Engineer: A phenylalanine at the start of a helix stands out in this site on Peptidase M22 glycoprotease from Geobacteraceae. The binder is a nanobody, and numbering runs sequentially along each chain.

Target: MICLCIETAAARVGIALTSDGRLLAESLLDAPGGRQNALLMPELQRLLDQNNLTTSRIDLFACATGPGSFTGVRTGIAATQGLALAAGKPCTAVSTLAMLAMNLPHAAWPVCPMLDARKNEVYTGLYRTDEHATQLTQDCVTAPADFLQRLNGPTIFVGDGALRYQALIRQTMGQNALFAPLSHQLIRPSSGCLLAEAALQNGTAVPPELLLPTYLRLSEAELSRQQKI

Starting binder: QVQLVESGGGLVQAGGSLRLSCAASGFTSDGYDMAWYRQAPGKQRELVAAILYYGRKIYADFVKGRFTISRGNAKNTVYLQMNSLSVEDTAVYYCATAVDGDGGKVRIYWGQGTQVTVSS

In silico complex, binder last:
Amino acid sequence: MICLCIETAAARVGIALTSDGRLLAESLLDAPGGRQNALLMPELQRLLDQNNLTTSRIDLFACATGPGSFTGVRTGIAATQGLALAAGKPCTAVSTLAMLAMNLPHAAWPVCPMLDARKNEVYTGLYRTDEHATQLTQDCVTAPADFLQRLNGPTIFVGDGALRYQALIRQTMGQNALFAPLSHQLIRPSSGCLLAEAALQNGTAVPPELLLPTYLRLSEAELSRQQKI
Amino acid sequence: QVQLVESGGGLVQAGGSLRLSCAASGFTSDGYDMAWYRQAPGKQRELVAAILYYGRKIYADFVKGRFTISRGNAKNTVYLQMNSLSVEDTAVYYCATAVDGDGGKVRIYWGQGTQVTVSS
Repeated sequence: MICLCIETAAARVGIALTSDGRLLAESLLDAPGGRQNALLMPELQRLLDQNNLTTSRIDLFACATGPGSFTGVRTGIAATQGLALAAGKPCTAVSTLAMLAMNLPHAAWPVCPMLDARKNEVYTGLYRTDEHATQLTQDCVTAPADFLQRLNGPTIFVGDGALRYQALIRQTMGQNALFAPLSHQLIRPSSGCLLAEAALQNGTAVPPELLLPTYLRLSEAELSRQQKI
Repeated sequence: QVQLVESGGGLVQAGGSLRLSCAASGFTSDGYDMAWYRQAPGKQRELVAAILYYGRKIYADFVKGRFTISRGNAKNTVYLQMNSLSVEDTAVYYCATAVDGDGGKVRIYWGQGTQVTVSS
């Protein structure tokens, strides 16, 4: 089984190819200013060529569907749907934050992935990790101070938002604030392949027609805030 | 400022059809998604159909080919053609749009809703 994962939600182009769970190729390109669209397809073609693959050989298409920037999320979804439709193969929507949380498998405490969302906000959530990532909270965009008020006990922070707000996190949580090593701070699209293969085995992969941006799915928190509707 | 106005709701007998319209205004860019959601009494709001900025259409599983989302030619209008309606389709239907918000974050705007009632 060959899996492709595309991650463009967080200021980067991430691409991974796996074969039966083994990493064939992984590429991470900085894409500041929304350049994901210009960088994605050339880099994907390069990785496929280097591995003597075409898109017709891919069995499963994984995509980071959010949270993340509006332009970045849409770029990844459009590319993933187009490729999967052409191949006639299933897709899996993967949380951007779940992929980052998987940098710390089998963690002793909950993992809090944080990505810088500018303007004093972060994309964040709380996860339990083992071989996979399980949400303990829904993914959100919020001020970091507000999210920290919801946390109890030791928590492991990871991501460029955690680095940016490290002083605030330490001041707020004291000895409960733990930080991933600097080498573990980038989202790995290979973790997207791992999570997608698990979703396929559990019957939650979808046809490409049903690959939906996270921002179009209403969360429980969003529904609660909109109860008057 | 973004504004959405739904129309076309009403009372219809089971097996009948309705066409909902959503007129959108106040956008600052051309690349935005449009969607229809519904909320039945005592239920949470759920996605019915979406049309993404590049033209891809997405439908909820319960639609089962009965509904069609489409864009109109004028004034950022989106339609939901609803055929073979059943009592379970009774709900307030909301138009929504997802746009590039402040700092590249997604912002969703909602219309006021239009009632669809399906009688047996």

Analyst: That is target Phe70, which meets the binder's CDR3 loop. CDR1 reaches target Arg74 and Tyr215, while CDR2 lies against target Gln81 and Leu212. All structures and binding effects here are computed, not measured.

Engineer: The first step is Gly104Gln in CDR3, where the glycine forms a backbone-to-backbone hydrogen bond with target Phe70. Is this variant going to bind worse?

Analyst: Yes, far worse in the prediction, so glycine stays. No reliable binding position emerges. Perhaps such a close backbone approach leaves no room for a side chain.

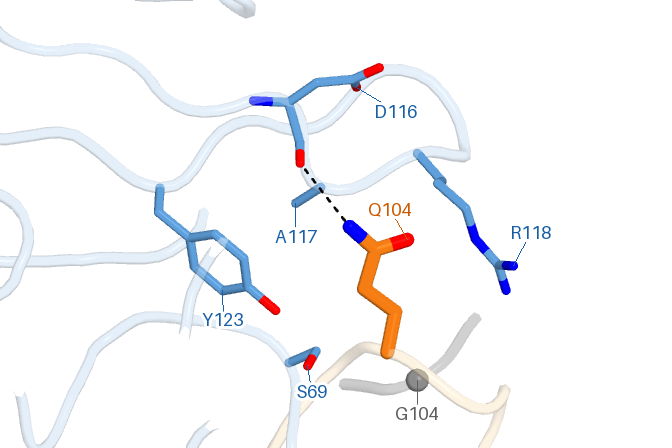
Gly104Gln, old residue gray and new orange, with target Ser69, Ala117 and Arg118 in blue. Only one of the repeated predictions is pictured each time, with dashes for its possible hydrogen bonds; some don't hold up in repeat predictions, and the text doesn't count them.

Engineer: CDR2 Lys57 grazes target Glu209, and CDR3 Ile108 grazes target Tyr215. Should Lys57Asn with Ile108Met be avoided?

Analyst: No, the pair boosts predicted binding and becomes the running best. Asn57 makes no lasting contact, Met108 only brushes Tyr215, and binder Trp110 loses target Gln226. These contacts don't explain the gain.

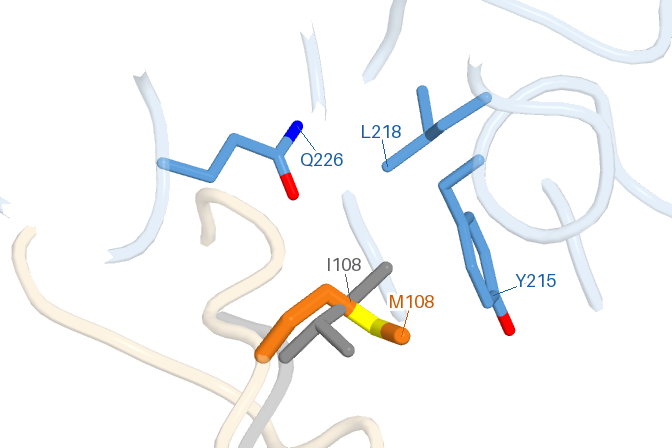
Ile108Met with target Tyr215, Leu218 and Gln226.

Engineer: In CDR3, Asp100 rests on target Phe70, and Val106 on target Phe70 and Tyr215. Does Asp100Leu with Val106Tyr give better affinity than the running best?

Analyst: No, far poorer predicted affinity, so both are dropped. There is no dependable pose. Tyrosine may crowd the two target rings, or losing the acid may matter.

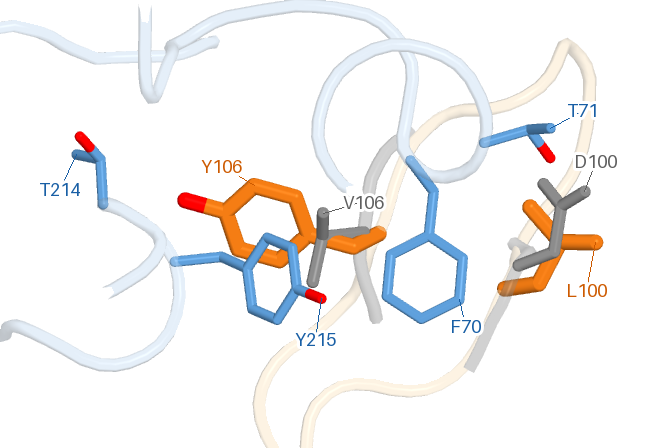
Val106Tyr and Asp100Leu with target Phe70, Thr71 and Tyr215.

Engineer: CDR2 Ile58 leans on target Leu212, and Val106 still meets both rings. Does Ile58Leu with Val106Phe improve or worsen binding?

Analyst: It worsens modelled binding greatly, and neither is kept. Again no trustworthy pose appears. Both failed pairs put an aromatic ring at 106, suggesting limited room, though neither isolates that swap.

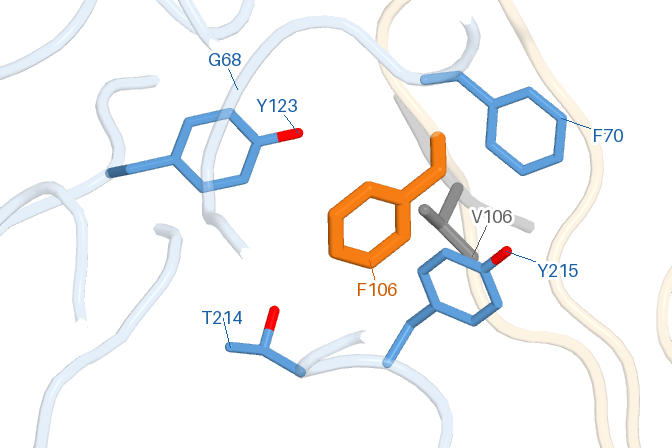
Val106Phe with target Phe70, Tyr123 and Tyr215.

Engineer: Next, Val106Ala shrinks that same valine, while Arg56Ile replaces a CDR2 arginine lying against target Gln81. Is this variant worth synthesizing for tighter binding?

Analyst: Likely yes: it is predicted to bind better and becomes the running best. Ile56 contacts target Gln81, Pro208 and Glu209, and its backbone hydrogen-bonds to Gln81. Binder Tyr59 gains a backbone bond with Glu209, and Ala106 still reaches both rings. Shorter side chains may let the loops settle closer, but neither swap earns sole credit.

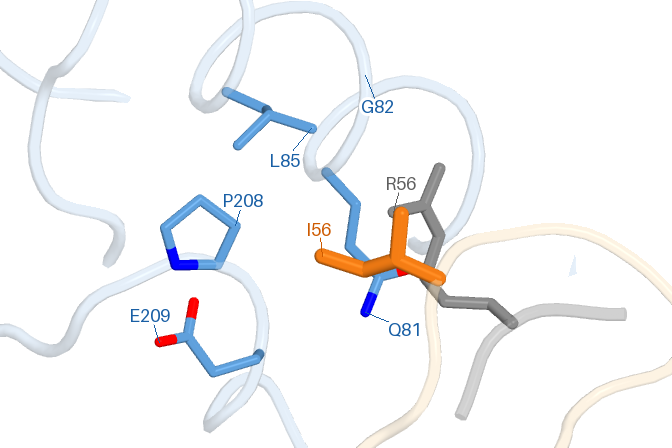
Arg56Ile with target Gln81, Pro208 and Glu209.

Engineer: CDR3 Lys105 hydrogen-bonds to the target backbone at Ala117 and Arg118, forms a salt bridge with target Glu121, and lies against target Tyr123 and Val141. Would Lys105Arg hurt binding?

Analyst: Yes, it's predicted to hurt, so lysine stays. Arginine keeps the salt bridge and packing but loses both backbone bonds, and its charge sits near positive target Lys119 and Arg225. Lysine's compact tip probably fits better.

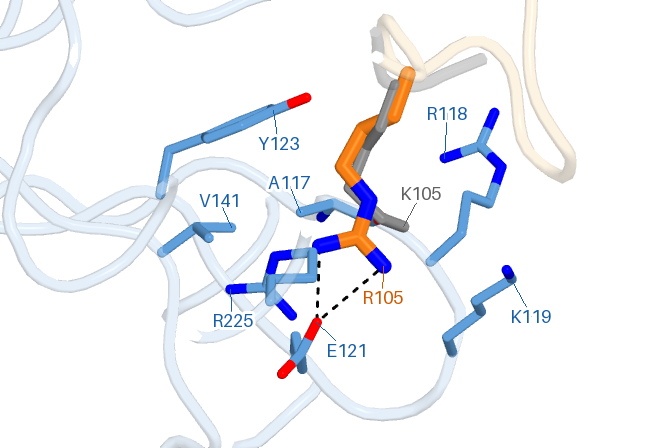
Lys105Arg with target Lys119, Glu121 and Arg225.

Engineer: Binder Ile58 now contacts target Leu212 and Pro213, while CDR3 Gly103 skims target Ala117 through Lys119. Is a variant with Ile58Arg and Gly103Val going to bind worse?

Analyst: Yes, the prediction is far worse, and both are discarded. The binder finds no convincing placement. Charge on a nonpolar patch could be responsible, as could restricting a flexible glycine position.

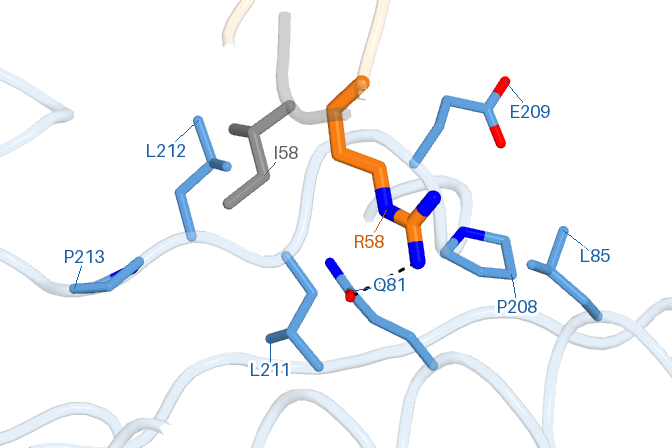
Ile58Arg with target Glu209, Leu212 and Pro213.

Engineer: CDR1 Asp33 forms a salt bridge with target Arg74, hydrogen-bonds to target Tyr215, and touches that ring and target Phe70. Binder Gly104 holds its backbone bond to Phe70. Should Asp33Tyr with Gly104Ile be avoided?

Analyst: Yes, computed binding drops sharply, and the running best stands. The binder sits differently, with Tyr33 on target Glu209 and Ile104 lacking a stable partner. Disrupting two polar anchors likely undoes the original fit, though their shares are unknown.

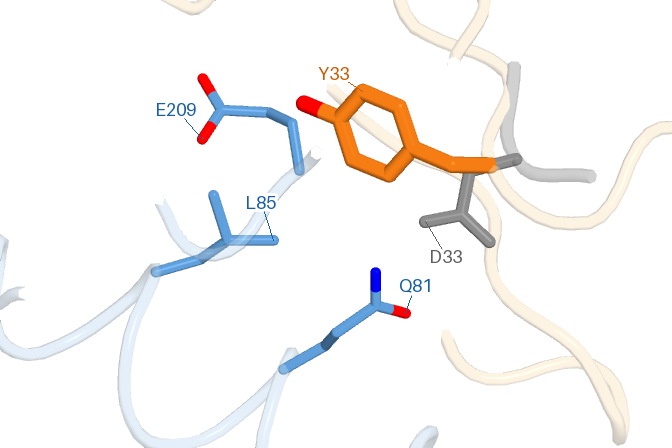
Asp33Tyr with target Gln81, Leu85 and Glu209, the old binder overlaid on the new pose.

Engineer: Asp33Ile replaces that same aspartate, and Ile56Gln replaces the isoleucine against target Gln81, Pro208 and Glu209. Does the pair give better affinity?

Analyst: No, much poorer affinity is expected, so neither carries forward. No pose is reliable. Isoleucine cannot make aspartate's side-chain bonds, a plausible cause, but Gln56 may contribute.

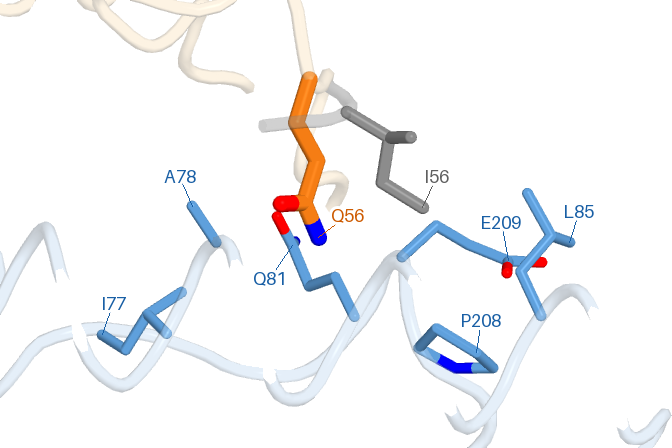
Ile56Gln with target Gln81, Pro208 and Glu209, the variant overlaid on the earlier pose.

Engineer: Binder Asn57 lightly touches target Glu209, and Asp100 sits against target Phe70. Can you tell me whether Asn57Ile with Asp100Glu improves or worsens binding?

Analyst: It worsens predicted binding and is set aside. Both positions keep their contacts, but binder Ile56 loses target Pro208 and its bond to target Gln81, and binder Asp33 leaves Phe70. That suggests CDR2 seats less well.

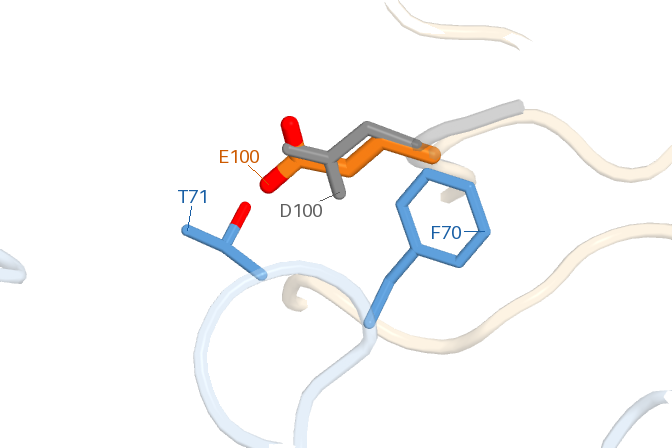
Asp100Glu with target Phe70 and Thr71.

Engineer: Ile58Ala trims the side chain on target Leu212 and Pro213. Is that worth synthesizing?

Analyst: Yes, likely worth it: predicted binding improves, making this the running best. Ala58 keeps Leu212, binder Leu52 joins it there, and binder Tyr54 gains packing and a hydrogen bond with target Gln81. Some packing elsewhere is lost, including framework contacts with target Leu218 and Leu223. Less bulk seemingly lets the CDR2 neighbours move in.

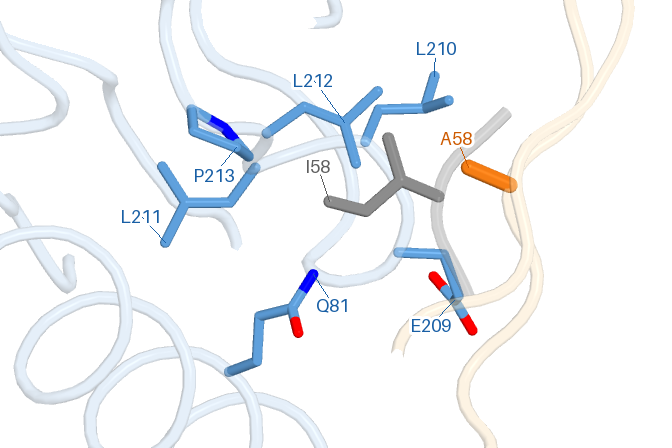
Ile58Ala with target Gln81, Leu212 and Pro213.

Engineer: Besides holding Gln81, binder Tyr54 covers target Ala78, while CDR3 Asp102 touches target Lys119. Would Tyr54Leu with Asp102Trp hurt how the binder sticks?

Analyst: Yes, it's expected to hurt, and both are dropped. Trp102 still meets Lys119, but Leu54 loses Gln81 and scarcely reaches Ala78. The missing ring and hydroxyl are a likely cause, though the swap isn't isolated.

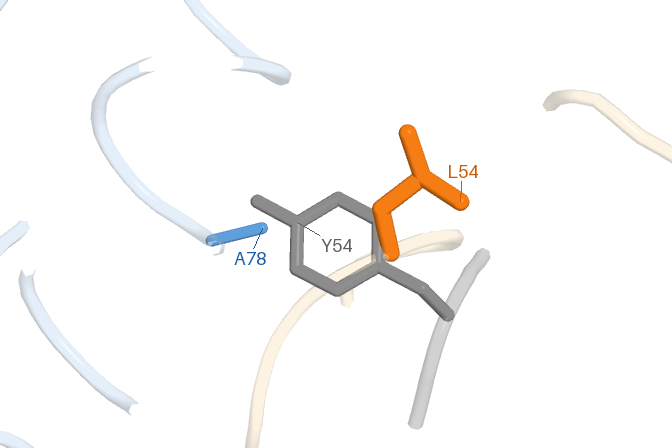
Tyr54Leu with target Ala78, the old binder overlaid on the new pose.

Engineer: Binder Asp102 remains against target Lys119, and Met108 now rests on target Tyr215. Is a variant with Asp102Glu and Met108Tyr going to bind worse?

Analyst: Yes, worse as modelled, so the running best stands. Glu102 keeps Lys119. Tyr108 keeps Tyr215, hydrogen-bonds to its backbone and reaches target Leu218 and Gln226. The added contacts leave the decline unexplained.

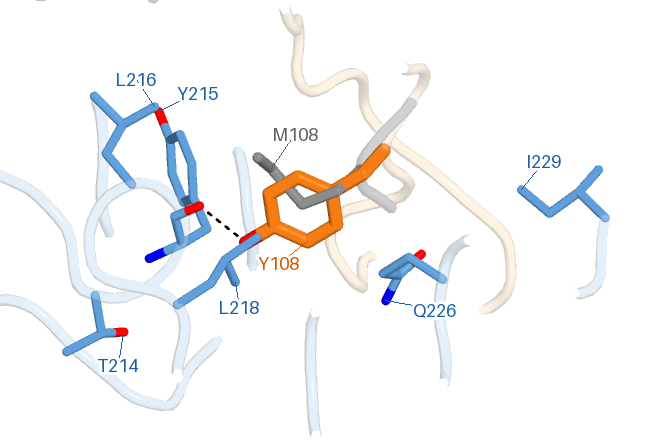
Met108Tyr with target Tyr215, Leu218 and Gln226.

Engineer: This step repeats Asn57Ile with Asp100Glu. Asn57 still grazes target Glu209, while Asp100 touches target Phe70 and now hydrogen-bonds to target Thr71. Should the pair be avoided?

Analyst: No, here it boosts predicted binding and becomes the running best. Ile57 brushes Glu209, and Glu100 keeps Phe70 without the Thr71 bond, so contacts offer no explanation. Only Ile58Ala distinguishes this from the earlier attempt, suggesting that the pair's effect depends on how CDR2 sits.

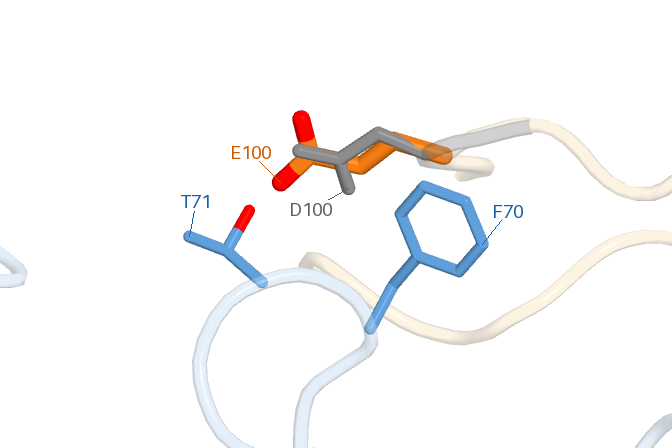
Asp100Glu beside target Phe70 and Thr71.

Engineer: CDR1 Gly31 bonds through its backbone to target Arg74, and CDR2 Ala50 just reaches target Leu216. Does Gly31Val with Ala50Trp give better affinity?

Analyst: No, poorer computed affinity, so neither stays. Val31 loses the hydrogen bond. Trp50 lies on target Leu210 and Leu212, but binder Leu52 and Ala58 lose Leu212, and Met108 loses target Tyr215. The large ring may displace its neighbours, though either swap could be responsible.

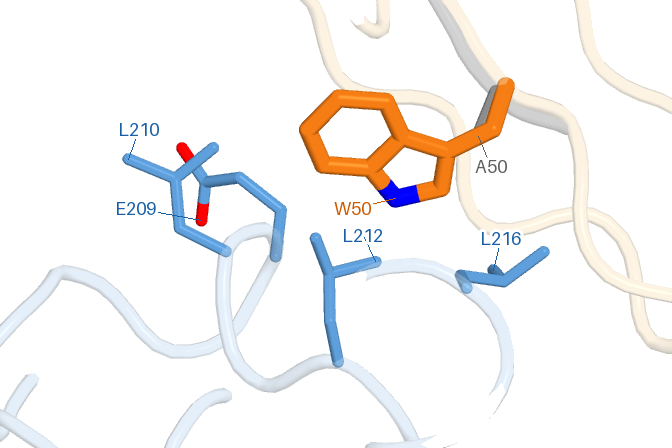
Ala50Trp with target Leu210, Leu212 and Leu216.

Engineer: Binder Lys105 retains its backbone partners, its packing and its salt bridge to target Glu121. Does Lys105Leu improve or worsen binding?

Analyst: It worsens predicted binding, so lysine is kept. Leucine touches target Ala117 and Tyr123 but makes none of the polar bonds, and binder Asp33 loses its salt bridge to target Arg74. Together with the arginine result, this suggests both charge and shape matter.

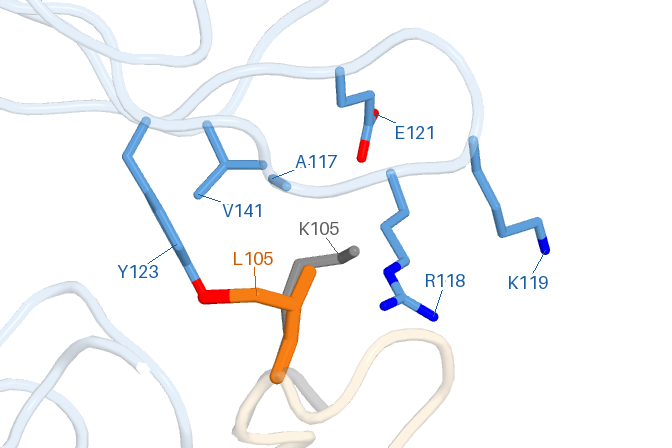
Lys105Leu with target Ala117, Glu121 and Tyr123.

Engineer: Which design is best overall?

Analyst: The one carrying Arg56Ile, Lys57Ile, Ile58Ala, Asp100Glu, Val106Ala and Ile108Met. It is predicted to bind far better than the start, with a confidently modelled interface.

Final binder: QVQLVESGGGLVQAGGSLRLSCAASGFTSDGYDMAWYRQAPGKQRELVAAILYYGIIAYADFVKGRFTISRGNAKNTVYLQMNSLSVEDTAVYYCATAVEGDGGKARMYWGQGTQVTVSS

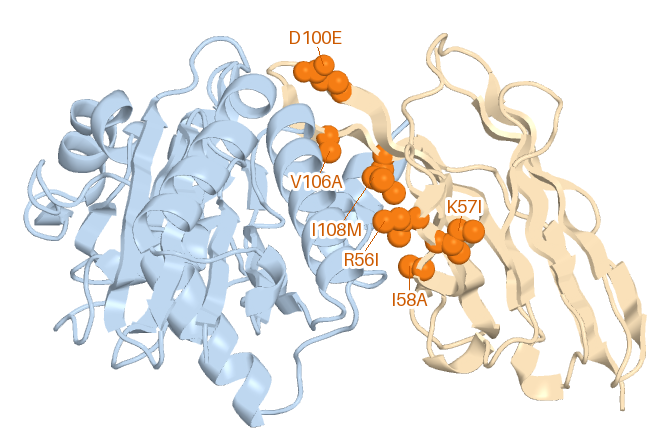
The final complex, target pale blue and binder pale orange, with side chains changed from the start as orange spheres.

Engineer: So what does this target want from a binder?

Analyst: The predictions favor keeping the polar anchors: lysine at 105 for target Glu121 and the nearby backbone, and glycine at 104 against target Phe70. Paired swaps also point, less firmly, to binder Asp33 for target Arg74 and Tyr215, Gly31 for target Arg74, and Tyr54 for target Gln81.

Around those anchors, they favor modest nonpolar side chains, most clearly alanine at 58 on target Leu212. Isoleucine at 56 on target Gln81, and alanine at 106 and methionine at 108 on target Tyr215, are supported only by paired swaps. Binder Ile57 with Glu100 is favored only once Ala58 is present.

They disfavor replacing the interface glycines or adding bulky rings: every variant introducing an aromatic residue is predicted to bind worse, even with added contacts, though each also carries another swap.